Client: The target is G/U mismatch-specific DNA glycosylase from the Terrabacteria group.

Target sequence: MAIDLLRPDLKFLFCGYNPSLRSGATGCHYAHPGNRFWRVLHAAGITERLYKPEEDEALLEEGIGFTNLCSRPTRRADELTREEILAGSDALRATLERLKPQAVAYTGIGVYKWFRRTSKVGWDVQTEPAVVGVVDVVVPSPSGLNRMVFDELVEHYRVLAPFVR

Starting minibinder: MLTAFERAERLADELERLLRRMEERGRDGRPRFRFLRILRRGARRAGDDDEEAAAGVEAVLRVLVEIARKLLEEEESEEARQ

Here is the predicted structure of the unmutated complex.
Amino acid sequence: MAIDLLRPDLKFLFCGYNPSLRSGATGCHYAHPGNRFWRVLHAAGITERLYKPEEDEALLEEGIGFTNLCSRPTRRADELTREEILAGSDALRATLERLKPQAVAYTGIGVYKWFRRTSKVGWDVQTEPAVVGVVDVVVPSPSGLNRMVFDELVEHYRVLAPFVR
Amino acid sequence: MLTAFERAERLADELERLLRRMEERGRDGRPRFRFLRILRRGARRAGDDDEEAAAGVEAVLRVLVEIARKLLEEEESEEARQ
């Protein structure tokens, strides 16, 4: 099971939809070989080197955490029930209110749409925070299933660099 | 008595000044002005007519200004240590 990587004083918190089956089996965030997350983080200047999924705990010590809207691993996100998503949203809000990271990056528009229960979500920094004092940023899904070209994906993630260094 | 919109506009101006100071110190390639444009647009859409939306933008800008100030302070401390 991919376990949330949380602590007080987070500079930054990544929030996905839910773990893939590979991440659930390995315990590492964004572990599917087709996922571009780790390469994107390095190319965008968020990490100083290319991290492997099994190194996700090392980022927590640097103030970069990991969570998901829902904790149950699935093959596809559409296997999650509405009830699970709503319960996950309530839990996420409580976590953000407790930990108050400087910022949260939601890795996909769908994650934020469900979390905020709104159909109108754009990329990048959000003008109305979910929790006062926490900046919300929406970035594209790093999944290999997303057809967005790598360089465009990196440009979306570059906006996160000021929050970490 | 400033409105949330007026406070947001002042914070956006302050963030712009801080980002320019970072650029003058030779920090290239930072993607910081995209935040500013989005937040200014959000504040202006709200204006004085939507105090709640303007207050949301103000809150985001306060966090970003504080982050920018800390980054400049850390840069000054790094330079002092060589």

Consultant: All structures and binding outcomes here are computed predictions, not laboratory measurements.

Client: The first step is F35L, in the binder's second helix. What happens?

Consultant: The variant is predicted to bind worse. The binder's Phe35 rests against the target's Val125, Val159 and Phe163, and with leucine no reliable pose emerges. Leucine is also hydrophobic, so its shorter, branched shape may be the problem.

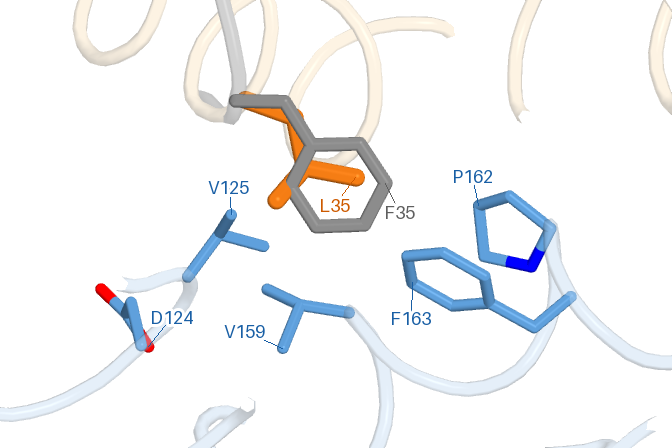
F35L, with the old side chain gray, the new one orange, and target residues including Val125, Val159 and Phe163 blue. Here and below, any dashes link polar atoms that lie close in one sampled model; a bond that most other predictions lack is treated as absent in the text.

Client: What about L64Y, in the third helix?

Consultant: By the model, it is less likely to bind. Leu64 meets the target's Phe163, while the tyrosine variant cannot be placed confidently. A larger ring with a polar tip may fit this greasy spot poorly.

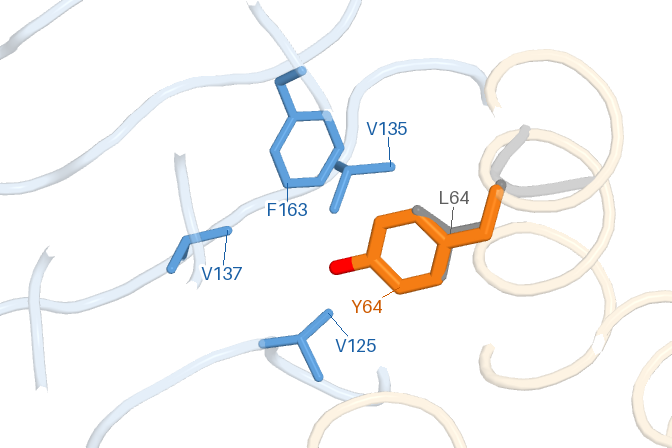
L64Y overlaid on the lead's pose, near target Val135, Val137 and Phe163.

Client: And G42Y, in the second helix?

Consultant: Predicted binding is worse. Gly42 only grazes the target's Thr127, and tyrosine leaves the pose uncertain. There may be little room for a ring beside that target loop.

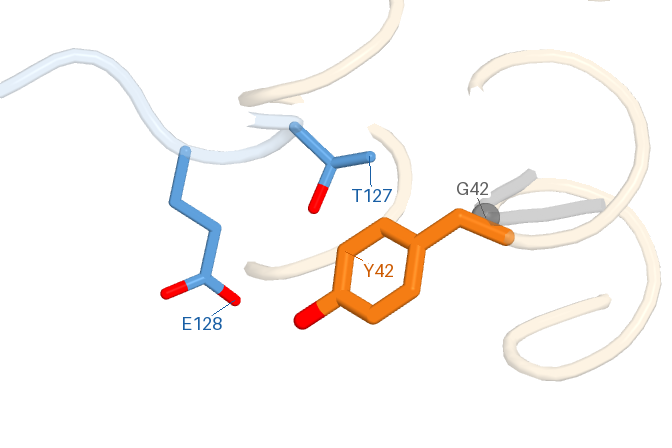
G42Y overlaid on the lead's pose, beside target Thr127 and Glu128.

Client: How does I38S fare, one turn earlier?

Consultant: It is predicted to bind worse. Ile38 lies against the target's Asp124 and Val125, and the variant has no dependable pose. Small, polar serine probably cannot cover the same surface.

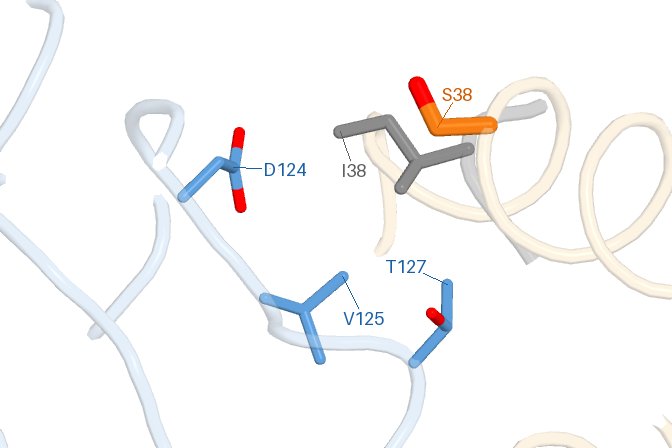
I38S overlaid on the lead's pose, near target Asp124 and Val125.

Client: What does V60F do in the third helix?

Consultant: It makes binding less likely, by the model. Val60 nestles against the target's Pro129 and Val135. Phenylalanine yields no convincing complex, perhaps because it overfills a space suited to valine.

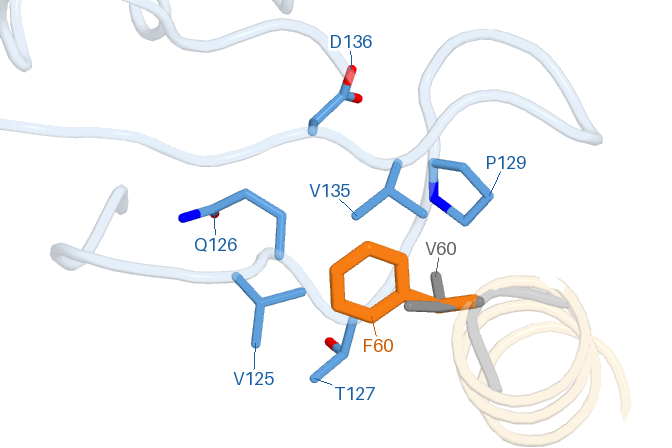
V60F overlaid on the lead's pose, near target Pro129 and Val135.

Client: What about F35M, in the second helix?

Consultant: This variant is predicted to bind far better and becomes the current lead. Met35 keeps the target's Val125 and Phe163 as partners and touches Pro162 instead of Val159. The binder's Arg32 also gains a hydrogen bond to the backbone of target Arg165. Flexible, unbranched methionine may follow this hydrophobic surface better than either phenylalanine or leucine.

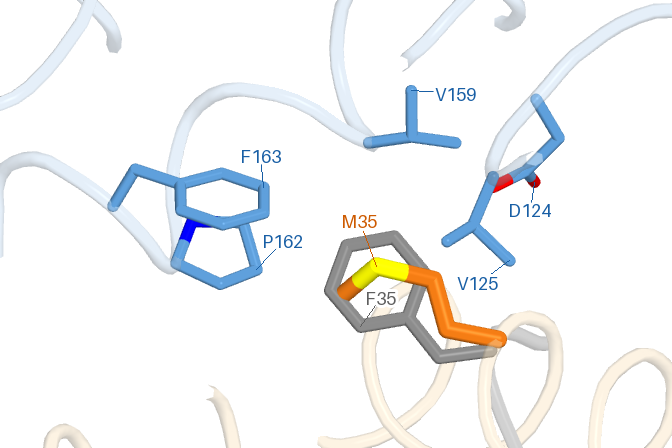
F35M among target Val125, Val159, Pro162 and Phe163.

Client: And F33Y, in the same helix?

Consultant: By the model, it is far less likely to bind than the current lead. Phe33 has no consistent contact with the target, yet adding a hydroxyl leaves no trustworthy pose. The contacts don't explain this.

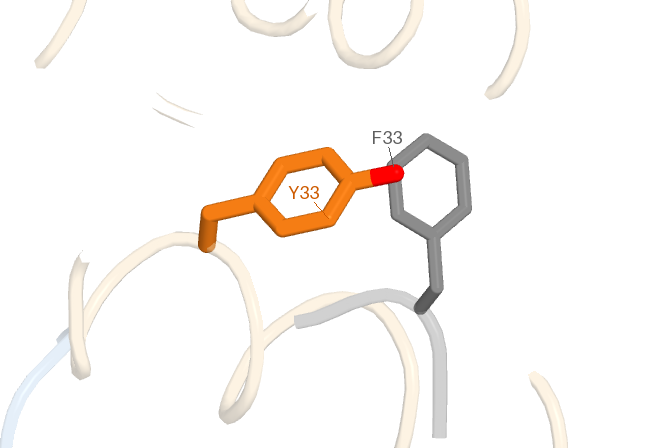
F33Y overlaid on the lead's pose, with no target residue close enough to draw.

Client: How about L39Y, further along?

Consultant: Predicted binding is much worse. Leu39 sits against the target's Val125 and Thr127, whereas the variant's placement is unresolved. Tyrosine may be too bulky or too polar there.

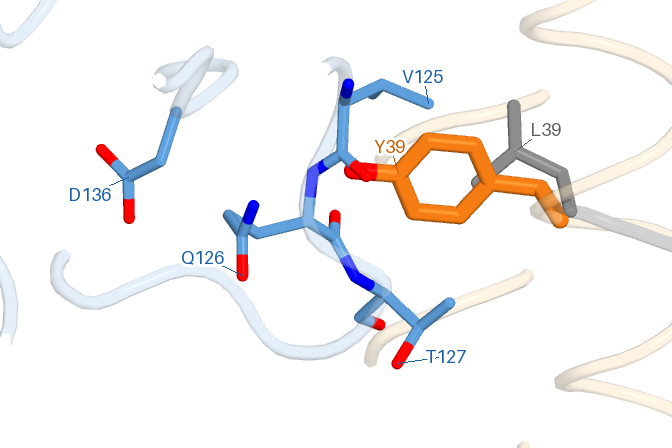
L39Y overlaid on the lead's pose, near target Val125 and Thr127.

Client: What comes of R27E, in the loop before that helix?

Consultant: The design is predicted to bind far worse. Arg27 hydrogen-bonds to the backbone of target Arg165. Glu27 makes no lasting contact, and the binder's Arg32 loses its bond to that backbone too. Arginine can donate hydrogen bonds to backbone oxygens, while negatively charged glutamate cannot, which may account for the loss.

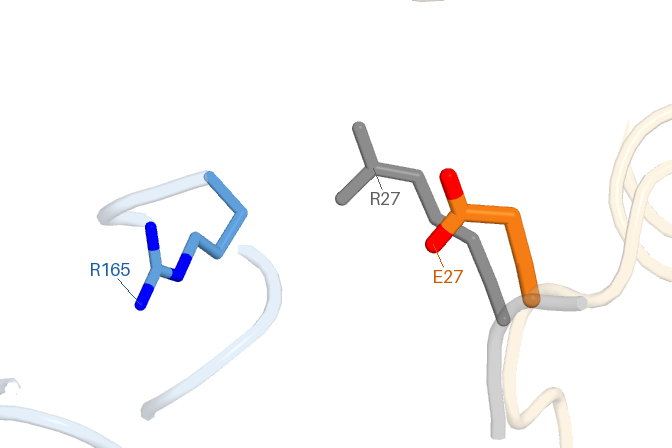
R27E near target Arg165.

Client: And R27D?

Consultant: Binding is again far less likely, by the model. Where Arg27 reaches the target's backbone, aspartate gives no reliable pose at all. Both acidic swaps suggest that negative charge is unwelcome here.

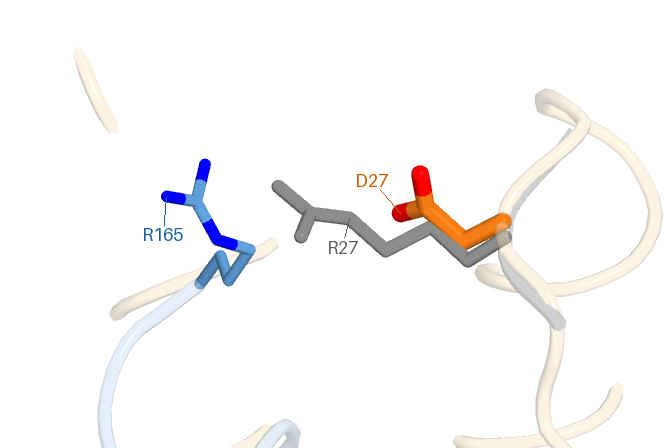
R27D overlaid on the lead's pose, near target Arg165.

Client: What does L71Q do in the third helix?

Consultant: It is predicted to bind better, and joins F35M in the current lead. Leu71 leans on the target's Arg165. Gln71 keeps that contact and adds a hydrogen bond to the backbone of target Pro162, which leucine's side chain cannot make. That plausibly outweighs a lost contact between binder Pro31 and target Val159.

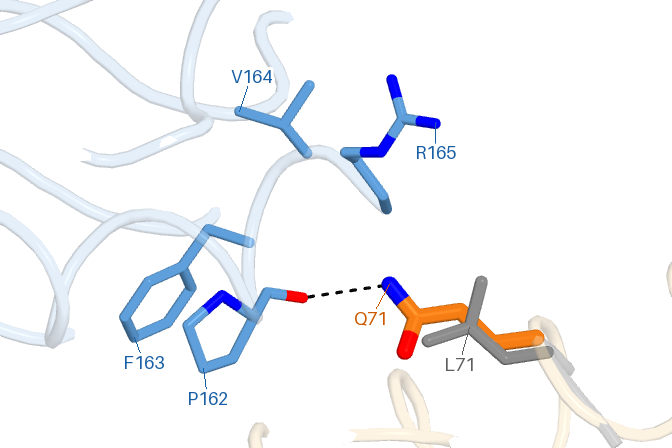
L71Q beside target Pro162 and Arg165.

Client: How does M22R/G29L fare, in the first helix and the following loop?

Consultant: The pair makes binding more likely, by the model, and both swaps enter the current lead. Unlike Met22, Arg22 reaches the target, hydrogen-bonding to the backbone of Arg165. Position 29 has no steady contact as either glycine or leucine. The binder's Pro31 gains packing against target Arg158 and Val159, and its Arg32 against target Phe163. Meanwhile, binder Arg27 loses its bond to Arg165, and Met35 its contact with Pro162. Arg22 may take over from Arg27, but this step cannot separate the two swaps.

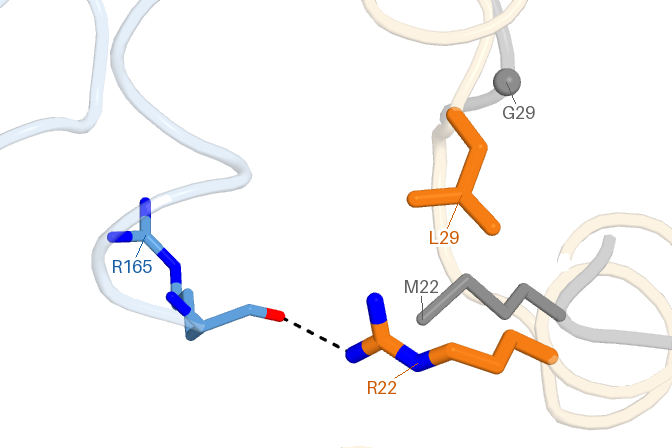
M22R/G29L with target Arg165.

Client: What about I67S, in the third helix?

Consultant: That variant is predicted to bind far worse. Ile67 presses on the target's Gln102 and Phe163, and serine leaves the complex uncertain. Losing hydrophobic cover over the Phe163 ring is a likely reason.

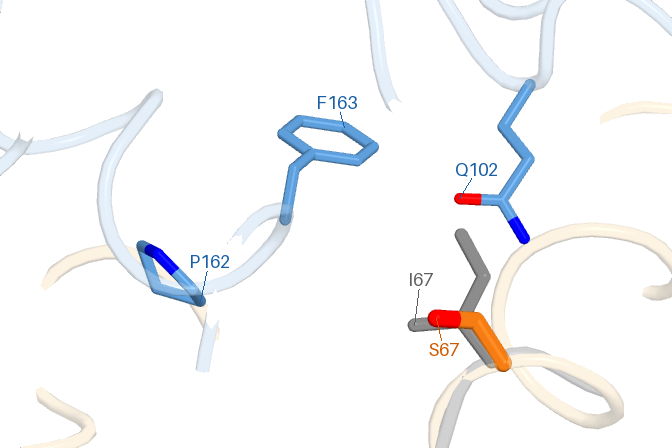
I67S overlaid on the lead's pose, near target Gln102 and Phe163.

Client: And M35Q/A53L, across the second and third helices?

Consultant: By the model, this design is much less likely to bind. In the current lead, Met35 touches the target's Val125, Val137, Val159 and Phe163, while Ala53 just brushes Thr127 and Glu128. The variant has no credible pose. A polar amide may suit the hydrophobic patch poorly, or leucine may crowd the target loop, but neither swap can be blamed alone.

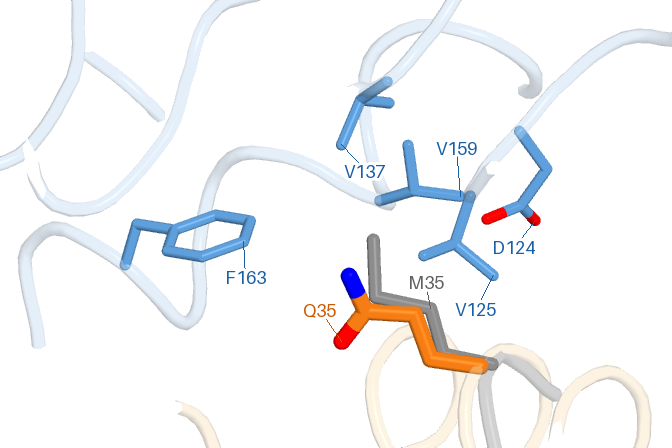
M35Q overlaid on the lead's pose, among target Val125, Val137, Val159 and Phe163.

Client: What happens with R27M/P31I, in the loop and second helix?

Consultant: Predicted binding is far worse. Arg27 by now only skims target Arg165, and Met27 makes no stable contact. Ile31 keeps proline's partners, target Arg158 and Val159. Elsewhere, the binder's Arg22 loses its hydrogen bond, Arg32 leaves target Phe163, and Met35 leaves target Val159. The pair may shift the surrounding interface, though each swap's share is unknown.

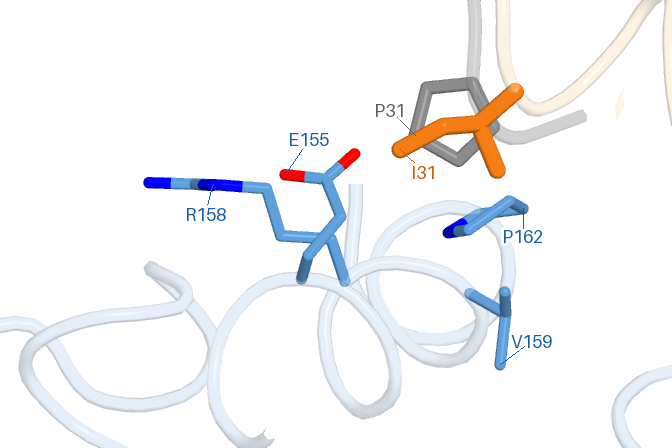
P31I beside target Arg158 and Val159.

Client: How about S77E, late in the third helix?

Consultant: Predicted binding is essentially unchanged, and the current lead keeps serine. Neither Ser77 nor Glu77 steadily touches the target, which fits the lack of effect.

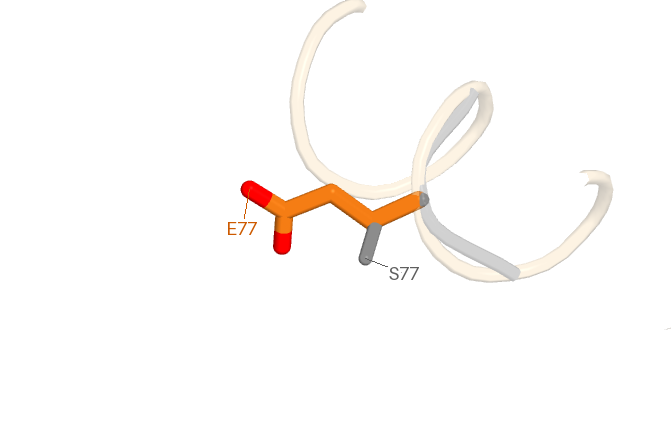
S77E, with no target residue close enough to draw.

Client: And R32I, in the second helix?

Consultant: It is predicted to bind worse. Arg32 lies along the target's Pro162 and Phe163, while Ile32 keeps only Pro162. Arginine's long side chain offers packing surface as well as charge, and isoleucine probably lacks the reach.

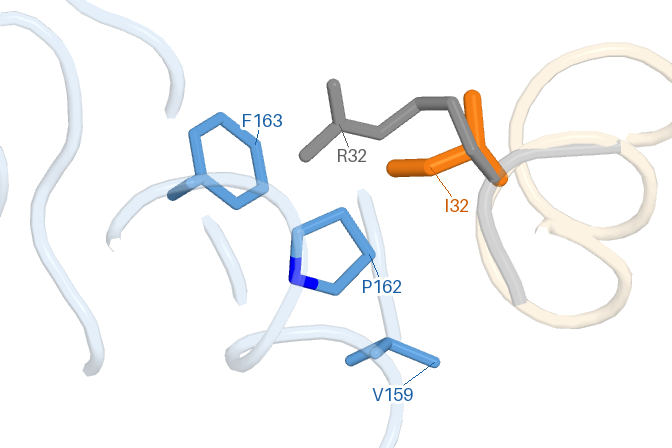
R32I near target Pro162 and Phe163.

Client: Which design ranks highest overall?

Consultant: The one carrying M22R/G29L/F35M/L71Q, which has a confidently modelled interface and is predicted to bind far better than the start.

Its sequence: MLTAFERAERLADELERLLRRREERGRDLRPRFRMLRILRRGARRAGDDDEEAAAGVEAVLRVLVEIARKQLEEEESEEARQ

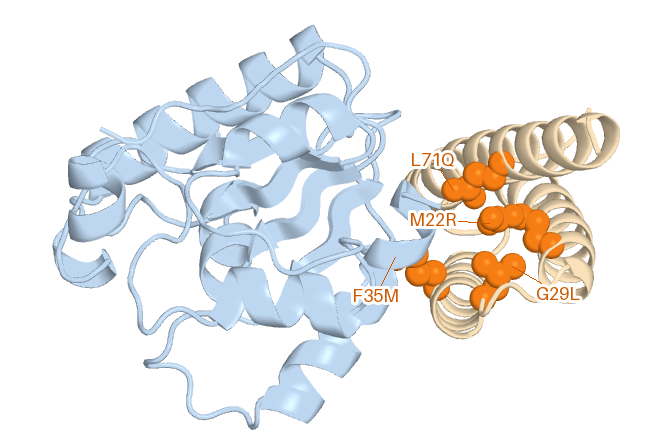
The whole final complex, with the target pale blue, the binder pale orange and the side chains of M22R/G29L/F35M/L71Q as orange spheres.

Client: So what does this target want from a binder?

Consultant: The predictions favor a closely fitted hydrophobic face over the target's Val125, Val135, Val137, Val159 and Phe163. On the binder, that means flexible methionine at 35, surrounded by aliphatic Ile38, Leu39, Val60, Leu64 and Ile67, with a long side chain such as arginine at 32. Pro31 and Val63 add further packing.

Polar contacts border this face. The binder's Arg22 and Gln71 hydrogen-bond to the target backbone at Arg165 and Pro162, respectively. Binder Arg34 forms a salt bridge with target Asp124, and Val57 pairs backbone to backbone with target Thr127, though no step tests those two.

The predictions argue against aromatic rings at binder positions 39, 42, 60 and 64, serine at 38 or 67, leucine at 35 and acidic residues at 27. They also disfavor tyrosine at 33, even though that position has no steady contact with the target.